The target was a TetR family transcriptional regulator from Thermaceae: MVTTTRDRILEEAAKLFTEKGYEATSVQDLAQALGLSKAALYHHFGSKEEILYEISLLALKGLVAAGEKALEVADPKEALRRFMEAHARYFEENYPFFVTMLQGIKSLSPENRLKTIALRDRHEENLRAILRRGVEQGVFREVDVALAGRAVLSMLNWMIRWFRPDGPMRAEEVARAYHDLILRGLERGSA

The starting binder was a nanobody (VHH): EVKLVESGGGLVQPGGSLRLSCAASGFTSRILVMGWYRQTPGKQRDLVADITRRGRTFYGDSVKGRFTISRDNTKNTVYLQMNSLKPEDTAVYYCAAAVLTDTVDVYWGQGTQVTVSS

In silico complex, binder last:
Amino acid sequence: MVTTTRDRILEEAAKLFTEKGYEATSVQDLAQALGLSKAALYHHFGSKEEILYEISLLALKGLVAAGEKALEVADPKEALRRFMEAHARYFEENYPFFVTMLQGIKSLSPENRLKTIALRDRHEENLRAILRRGVEQGVFREVDVALAGRAVLSMLNWMIRWFRPDGPMRAEEVARAYHDLILRGLERGSA
Amino acid sequence: EVKLVESGGGLVQPGGSLRLSCAASGFTSRILVMGWYRQTPGKQRDLVADITRRGRTFYGDSVKGRFTISRDNTKNTVYLQMNSLKPEDTAVYYCAAAVLTDTVDVYWGQGTQVTVSS
């Protein structure tokens, strides 16, 4: 396993950005929290924006990978469930990374912002593929797949506004309840 | 590799309109997002508009309501309709494409000048 000084920097940075806000956190604040000089920090990352981007990239790549595993499941109802639960579980497990990413979207350079949008689009595309397969197989009723996919992701993504990792509910439990609610509207012959 | 060629820039009077186009060639099947960015001397490139393969759009605050981005996936071409142009819209406009690789790579065009003056 490779030395993870960069990983430690990213983890501590995500925590501090979540607590203080991205703009309010200086490179000096990060260096002090890590017990590093500013020079040592800059050896690993060229700027505060690069740190923000790397946090965002790690959050999104893991999320996309989780969604891709769900797409491998043949049964569309099960694939949808796994997609939603994996999204929520990954969000909870990496909560400071996701908070940091969403707070910092407007602070990314143009190139890095495009990369994050592309990964988020990939994640949505994977969900839409699950829904499309369900419609094609006759498991789901005829629906506007783009709109249905946006609705599902909107429900999951809105958790950033109200979900507390230290609260009584696990994110996966919320996703399971959401899946039950959504499935009643999607299944052919329901109602 | 993806190559991007912009066209449609030029000189226009305030209140006028221009339509920019950007044609992509190369590994175009893996393009996820296309968009337009603009730059004035000494400043970073600013978002004008992005559009995903599925048609979801994003606009910069200063152009919302005046500019419209659209995309023809069969031609791998993105368009920017610019209406009600103002002198502050004067900039070099760059086409960008985010392309799926092992991660995501971004390709830029060479830019096209838009000048809004009387």

The site was a helical surface running mainly from target Pro110 to Arg128, where nonpolar Leu114, Ile117 and Ala118 lay among charged residues such as Arg113, Asp121 and Glu125. Residue numbers run sequentially along each chain, not by an antibody scheme. All structures and outcomes came from computer predictions of the complex, and none was measured. Each mutant was compared with the parent sequence, the best design up to that point.

## Leu32 to Arg

Binder Leu32, in CDR1, rested against target Ala118 and was changed to Arg. The mutant scored far above the starting design and became the parent sequence. Arg32 kept the Ala118 contact, reached target Asp121 and Arg122, and formed salt bridges with Asp121 and Glu125. Pairing with two acids probably outweighed the repulsion from Arg122.

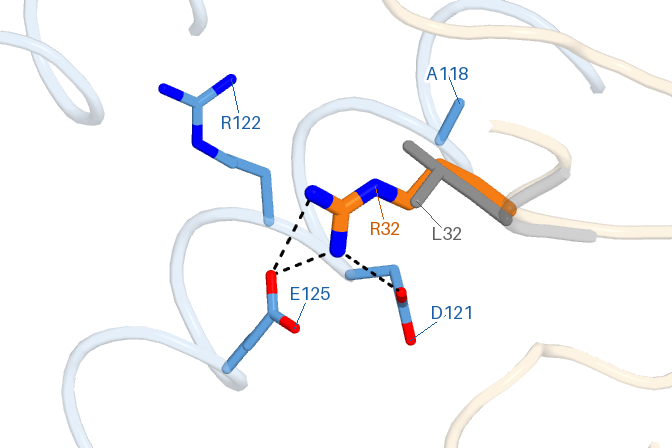
Leu32 to Arg beside target Ala118, Asp121, Arg122 and Glu125, with the old side chain gray, the new one orange and target residues blue. Dashes in these pictures mark polar contacts in a single prediction; the discussion ignores those that don't recur across predictions.

## Val33 to Tyr and Asp50 to Met

In the binder, CDR1 Val33 lay against target Leu114 and Ile117, while CDR2 Asp50 formed a salt bridge with target Arg113. With Tyr and Met in their places, the mutant scored far below the parent sequence. The complex could not be modelled reliably, so crowding by Tyr and loss of the charge pair remained only possible causes.

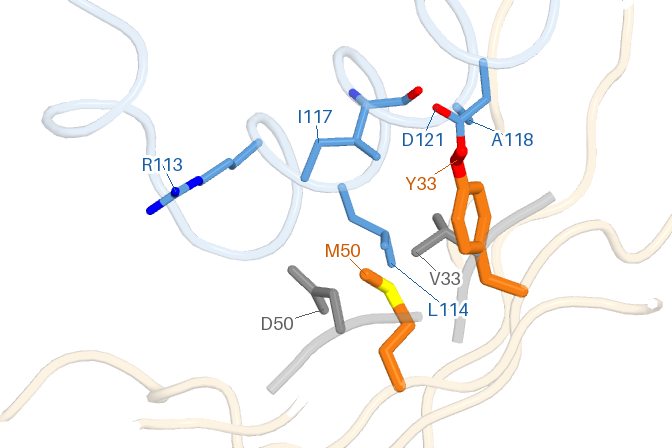
Val33 to Tyr and Asp50 to Met, with target Arg113, Leu114, Ile117, Ala118 and Asp121.

## Thr52 to Tyr and Val104 to Trp

CDR2 Thr52, which grazed target Ile117 and Asp121, became Tyr, and CDR3 Val104, which contacted target Lys115 and Leu119, became Trp. This pair scored far below the parent sequence and gave no dependable binding orientation. One or both rings may have been too bulky.

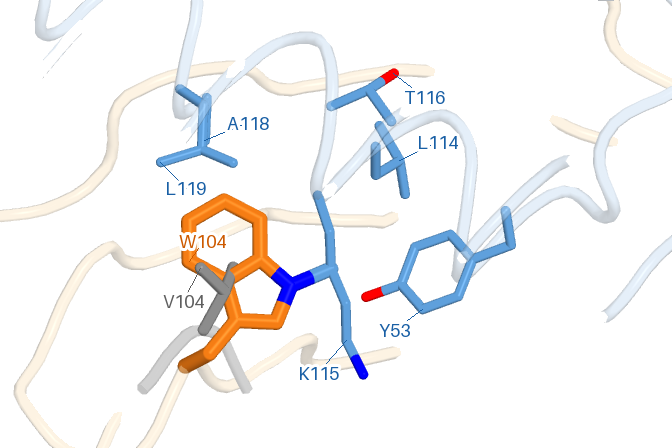
Val104 to Trp, with target residues including Leu114, Lys115, Ala118 and Leu119.

## Asp50 to Ser and Arg54 to Lys

Ser replaced binder Asp50, the partner of target Arg113. Lys replaced CDR2 Arg54, which paired with target Asp121 and Glu125 and touched Arg128. The score fell far below that of the parent sequence.

Neither new residue kept a salt bridge. Ser50 only brushed target Leu114 and Ile117, while Lys54 lay against Glu125 and Arg128, its charge near those of Arg128 and Arg132. Poorer charge matching was a likely cause, though the two substitutions could not be separated.

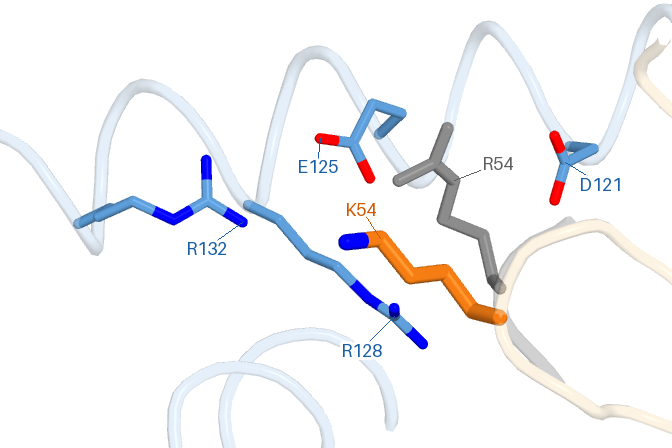
Arg54 to Lys near target Asp121, Glu125, Arg128 and Arg132.

## Val106 to Ala

CDR3 Val106, in contact with target Glu111, Leu114 and Lys115, was trimmed to Ala. The mutant scored about level with the parent sequence and was not kept. Ala106 lost Leu114 but held the other two, and binder Trp108 gained contact with Glu111, perhaps compensating.

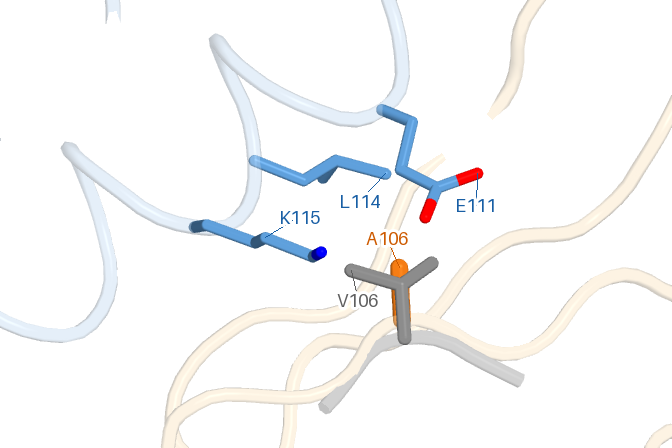
Val106 to Ala beside target Glu111, Leu114 and Lys115.

## Leu100 to Phe

Phe replaced CDR3 Leu100, which sat against target Leu119 and Arg122. The result scored far below the parent sequence. Phe100 touched the same residues, while binder Arg54 lost its packing against target Asp121 and binder Arg56 came near the like charge of target Arg150. These small shifts did not clearly explain so large a drop.

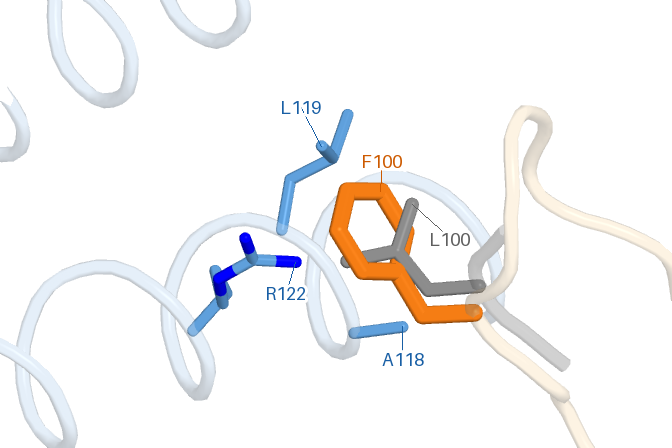
Leu100 to Phe with target Ala118, Leu119 and Arg122.

## Phe58 to Ile

CDR2 Phe58 made only glancing contact with target Arg113 and was changed to Ile. The score was about the same, so the parent sequence stayed. Ile58 lightly touched target Arg113 and Ile117, suggesting that neither nonpolar side chain contributed much.

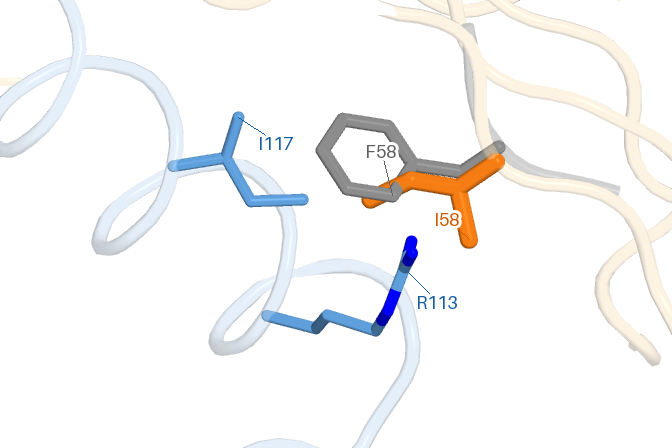
Phe58 to Ile near target Arg113 and Ile117.

## Arg56 to Gly and Phe58 to Leu

CDR2 Arg56, just within reach of target Glu124 and Arg150, became Gly, while Phe58, grazing target Arg113, became Leu. Together they scored below the parent sequence. Gly56 faintly touched Arg150, Leu58 faintly touched Arg113, and binder Arg54 no longer packed against target Asp121. Since Ile had been tolerated at position 58, suspicion fell more on Gly, which can loosen a loop, but it was not tested alone.

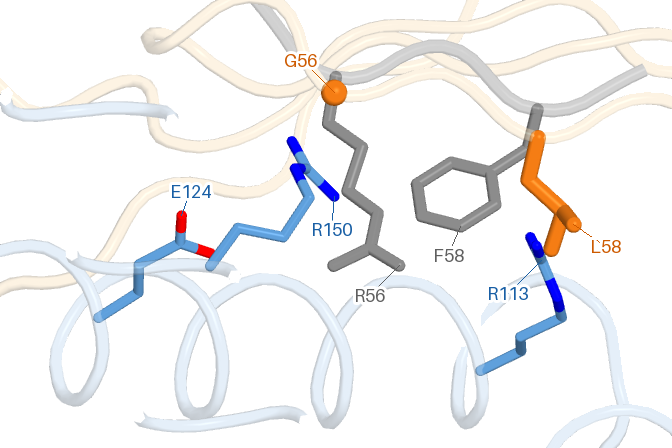
Arg56 to Gly and Phe58 to Leu, with target Arg113, Glu124 and Arg150.

## Arg53 to Lys and Phe58 to Asp

In CDR2, Lys replaced Arg53, which skimmed target Asp121, and Asp replaced Phe58, which skimmed target Arg113. This mutant scored above the parent sequence, and both substitutions were carried forward. Lys53 still made little contact, but Asp58 formed a salt bridge with Arg113. A second acid alongside binder Asp50 plausibly suited that arginine, although a contribution from Lys53 could not be excluded.

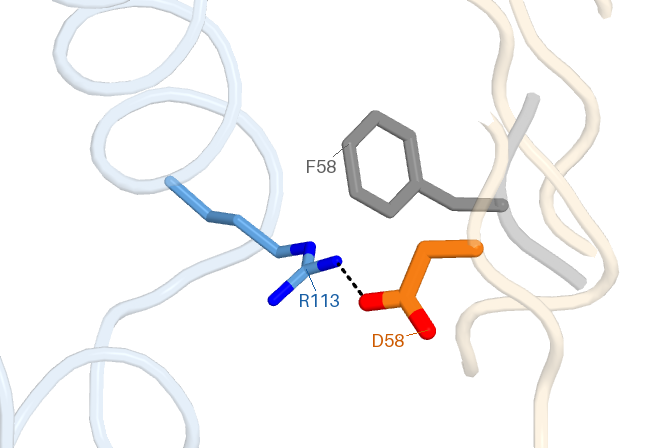
Phe58 to Asp beside target Arg113.

## Arg56 to Trp

Binder Arg56, in marginal contact with target Glu124 and Arg150, was changed to Trp. The mutant scored below the parent sequence. Trp56 packed against both residues and hydrogen-bonded to Glu124, but binder Thr52 lost the hydrogen bond and packing it had by then with target Asp121. The local gain may have cost a more useful interaction nearby.

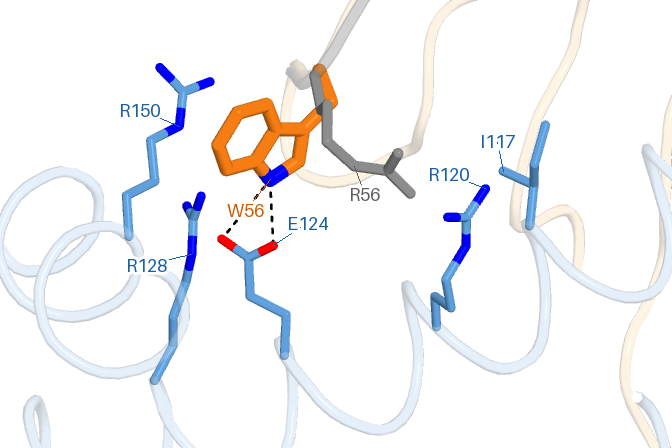
Arg56 to Trp among target Ile117, Arg120, Glu124, Arg128 and Arg150.

## Val104 to Gly

Changing binder Val104 to Gly removed a side chain that met target Lys115 and Leu119. The mutant scored on a par with the parent sequence, which was retained. Gly104 scarcely reached Lys115, and binder Trp108 traded contact with target Leu114 for packing and a hydrogen bond with Glu111. The Val side chain therefore seemed dispensable.

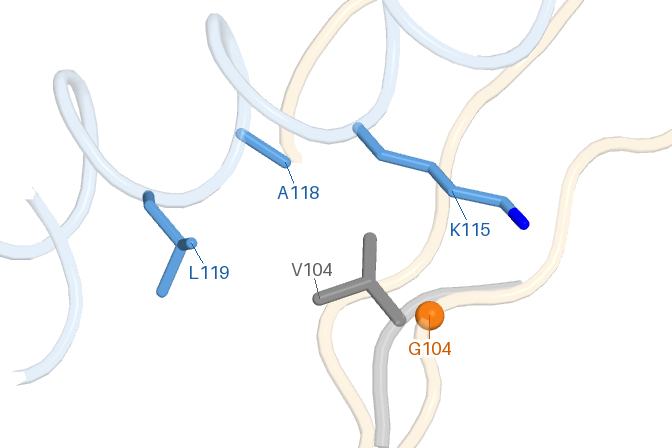
Val104 to Gly near target Lys115, Ala118 and Leu119.

## Ala96 to Met

Ala96, at the base of CDR3, lightly touched target Leu114 and was lengthened to Met. The score dropped far below that of the parent sequence. No trustworthy model of the complex emerged, possibly because the position had little room for a longer side chain.

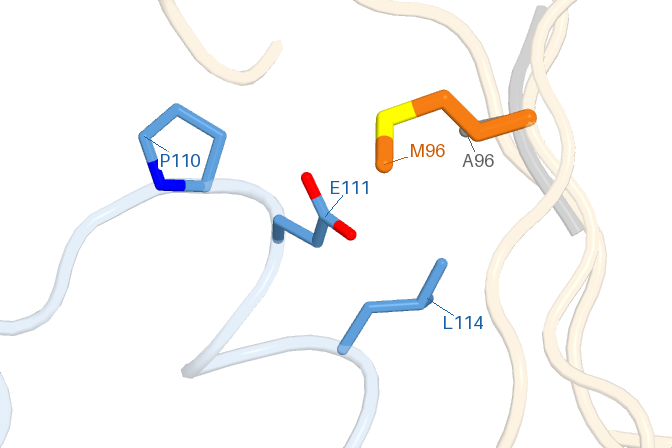
Ala96 to Met with target Pro110, Glu111 and Leu114.

## Ser29 to Asp

CDR1 Ser29 had no consistent contact with the target and was changed to Asp. The mutant roughly tied with the parent sequence and was set aside. Binder Leu47 gained contact with target Arg113, but Asp29 itself found no stable partner, which probably explained the lack of effect.

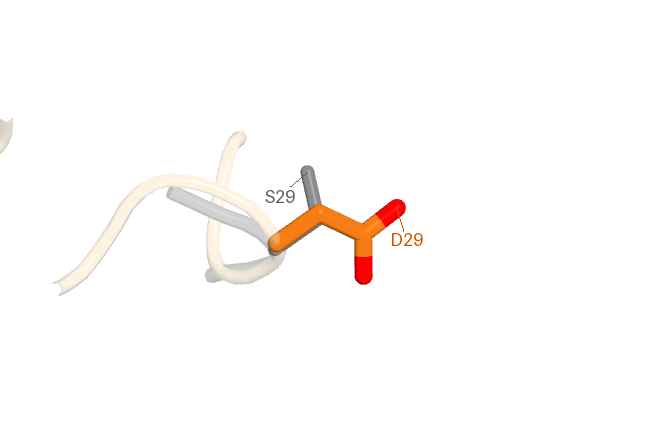
Ser29 to Asp, with no target residue close enough to be drawn.

## Thr52 to Arg

Arg replaced binder Thr52, which packed against target Asp121 and hydrogen-bonded to it. This mutant scored below the parent sequence. Arg52 contacted target Ile117 and Asp121 and paired with Glu124, but lacked the hydrogen bond and approached positive Arg120. Binder Arg32 also lost its salt bridge to target Glu125, and binder Arg54 its backbone hydrogen bond to Asp121. The added arginine apparently disturbed more than it supplied.

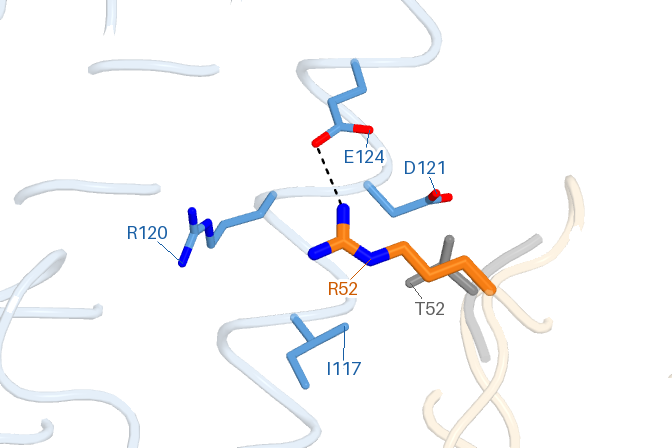
Thr52 to Arg beside target Ile117, Arg120, Asp121 and Glu124.

## Arg54 to Leu

Binder Arg54 lay against target Asp121, Glu124, Glu125 and Arg128, with salt bridges to Asp121 and Glu125 and backbone hydrogen bonds to Asp121, Arg128 and Arg150. With Leu in its place, the mutant scored above the parent sequence and succeeded it.

Leu54 kept the packing without those polar bonds. Binder Arg32 gained packing against Glu125 and a hydrogen bond to the backbone of Asp121, and binder Leu47 met target Arg113. Leu probably covered the patch without putting positive charge beside Arg128, while letting Arg32 engage the acids more fully.

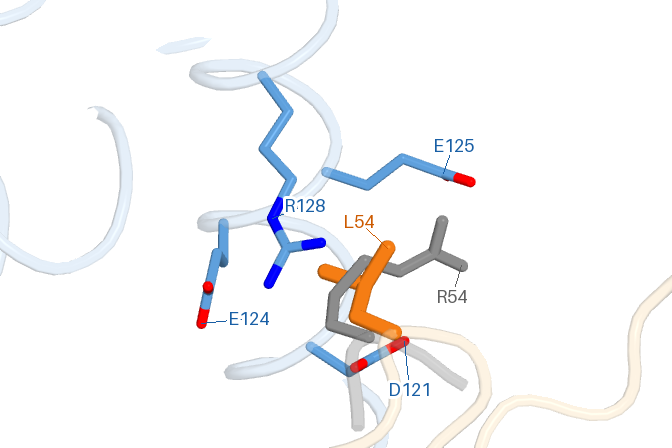
Arg54 to Leu with target Asp121, Glu124, Glu125 and Arg128.

## The design and its interface

The best design combined Leu32 to Arg, Arg53 to Lys, Arg54 to Leu and Phe58 to Asp. It scored far above the start, with a confidently predicted interface: EVKLVESGGGLVQPGGSLRLSCAASGFTSRIRVMGWYRQTPGKQRDLVADITKLGRTDYGDSVKGRFTISRDNTKNTVYLQMNSLKPEDTAVYYCAAAVLTDTVDVYWGQGTQVTVSS

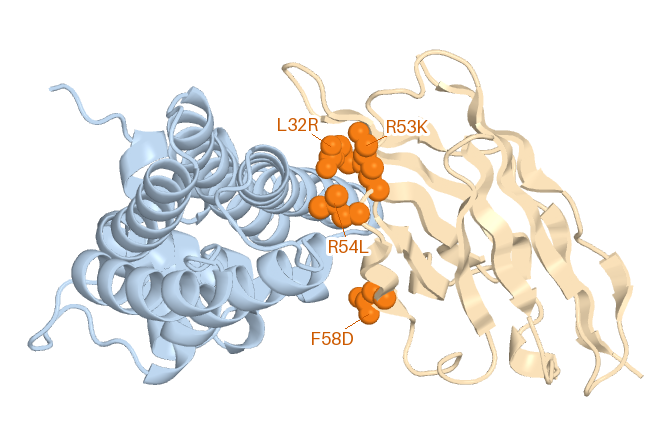
The whole final complex, with the target pale blue, the binder pale orange and side chains that differ from the start as orange spheres.

The predictions favored a binder with well-placed charges around a nonpolar center. The clearest gain in predicted binding came from Arg at position 32, facing target Asp121 and Glu125. In the best design, Lys53 also paired with target Glu125, Arg56 with Glu124, and the acids at positions 50 and 58 with Arg113. Position 52 was best served by small, hydrogen-bonding Thr, and position 54 by nonpolar Leu. Binder Val33, Tyr37, Ala98, Val106 and Trp108 surrounded target Leu114, while Leu100 covered Leu119 and Arg122.

The predictions disfavored Met at binder position 96, Phe at 100, Trp at 56 and Arg at 52. Paired substitutions also cautioned, less conclusively, against losing Asp50, putting Gly at 56, or adding large rings at 33, 52 or 104. Trimming position 104 or 106 was tolerated, whereas new contacts that displaced existing bonds to target Asp121 were best avoided.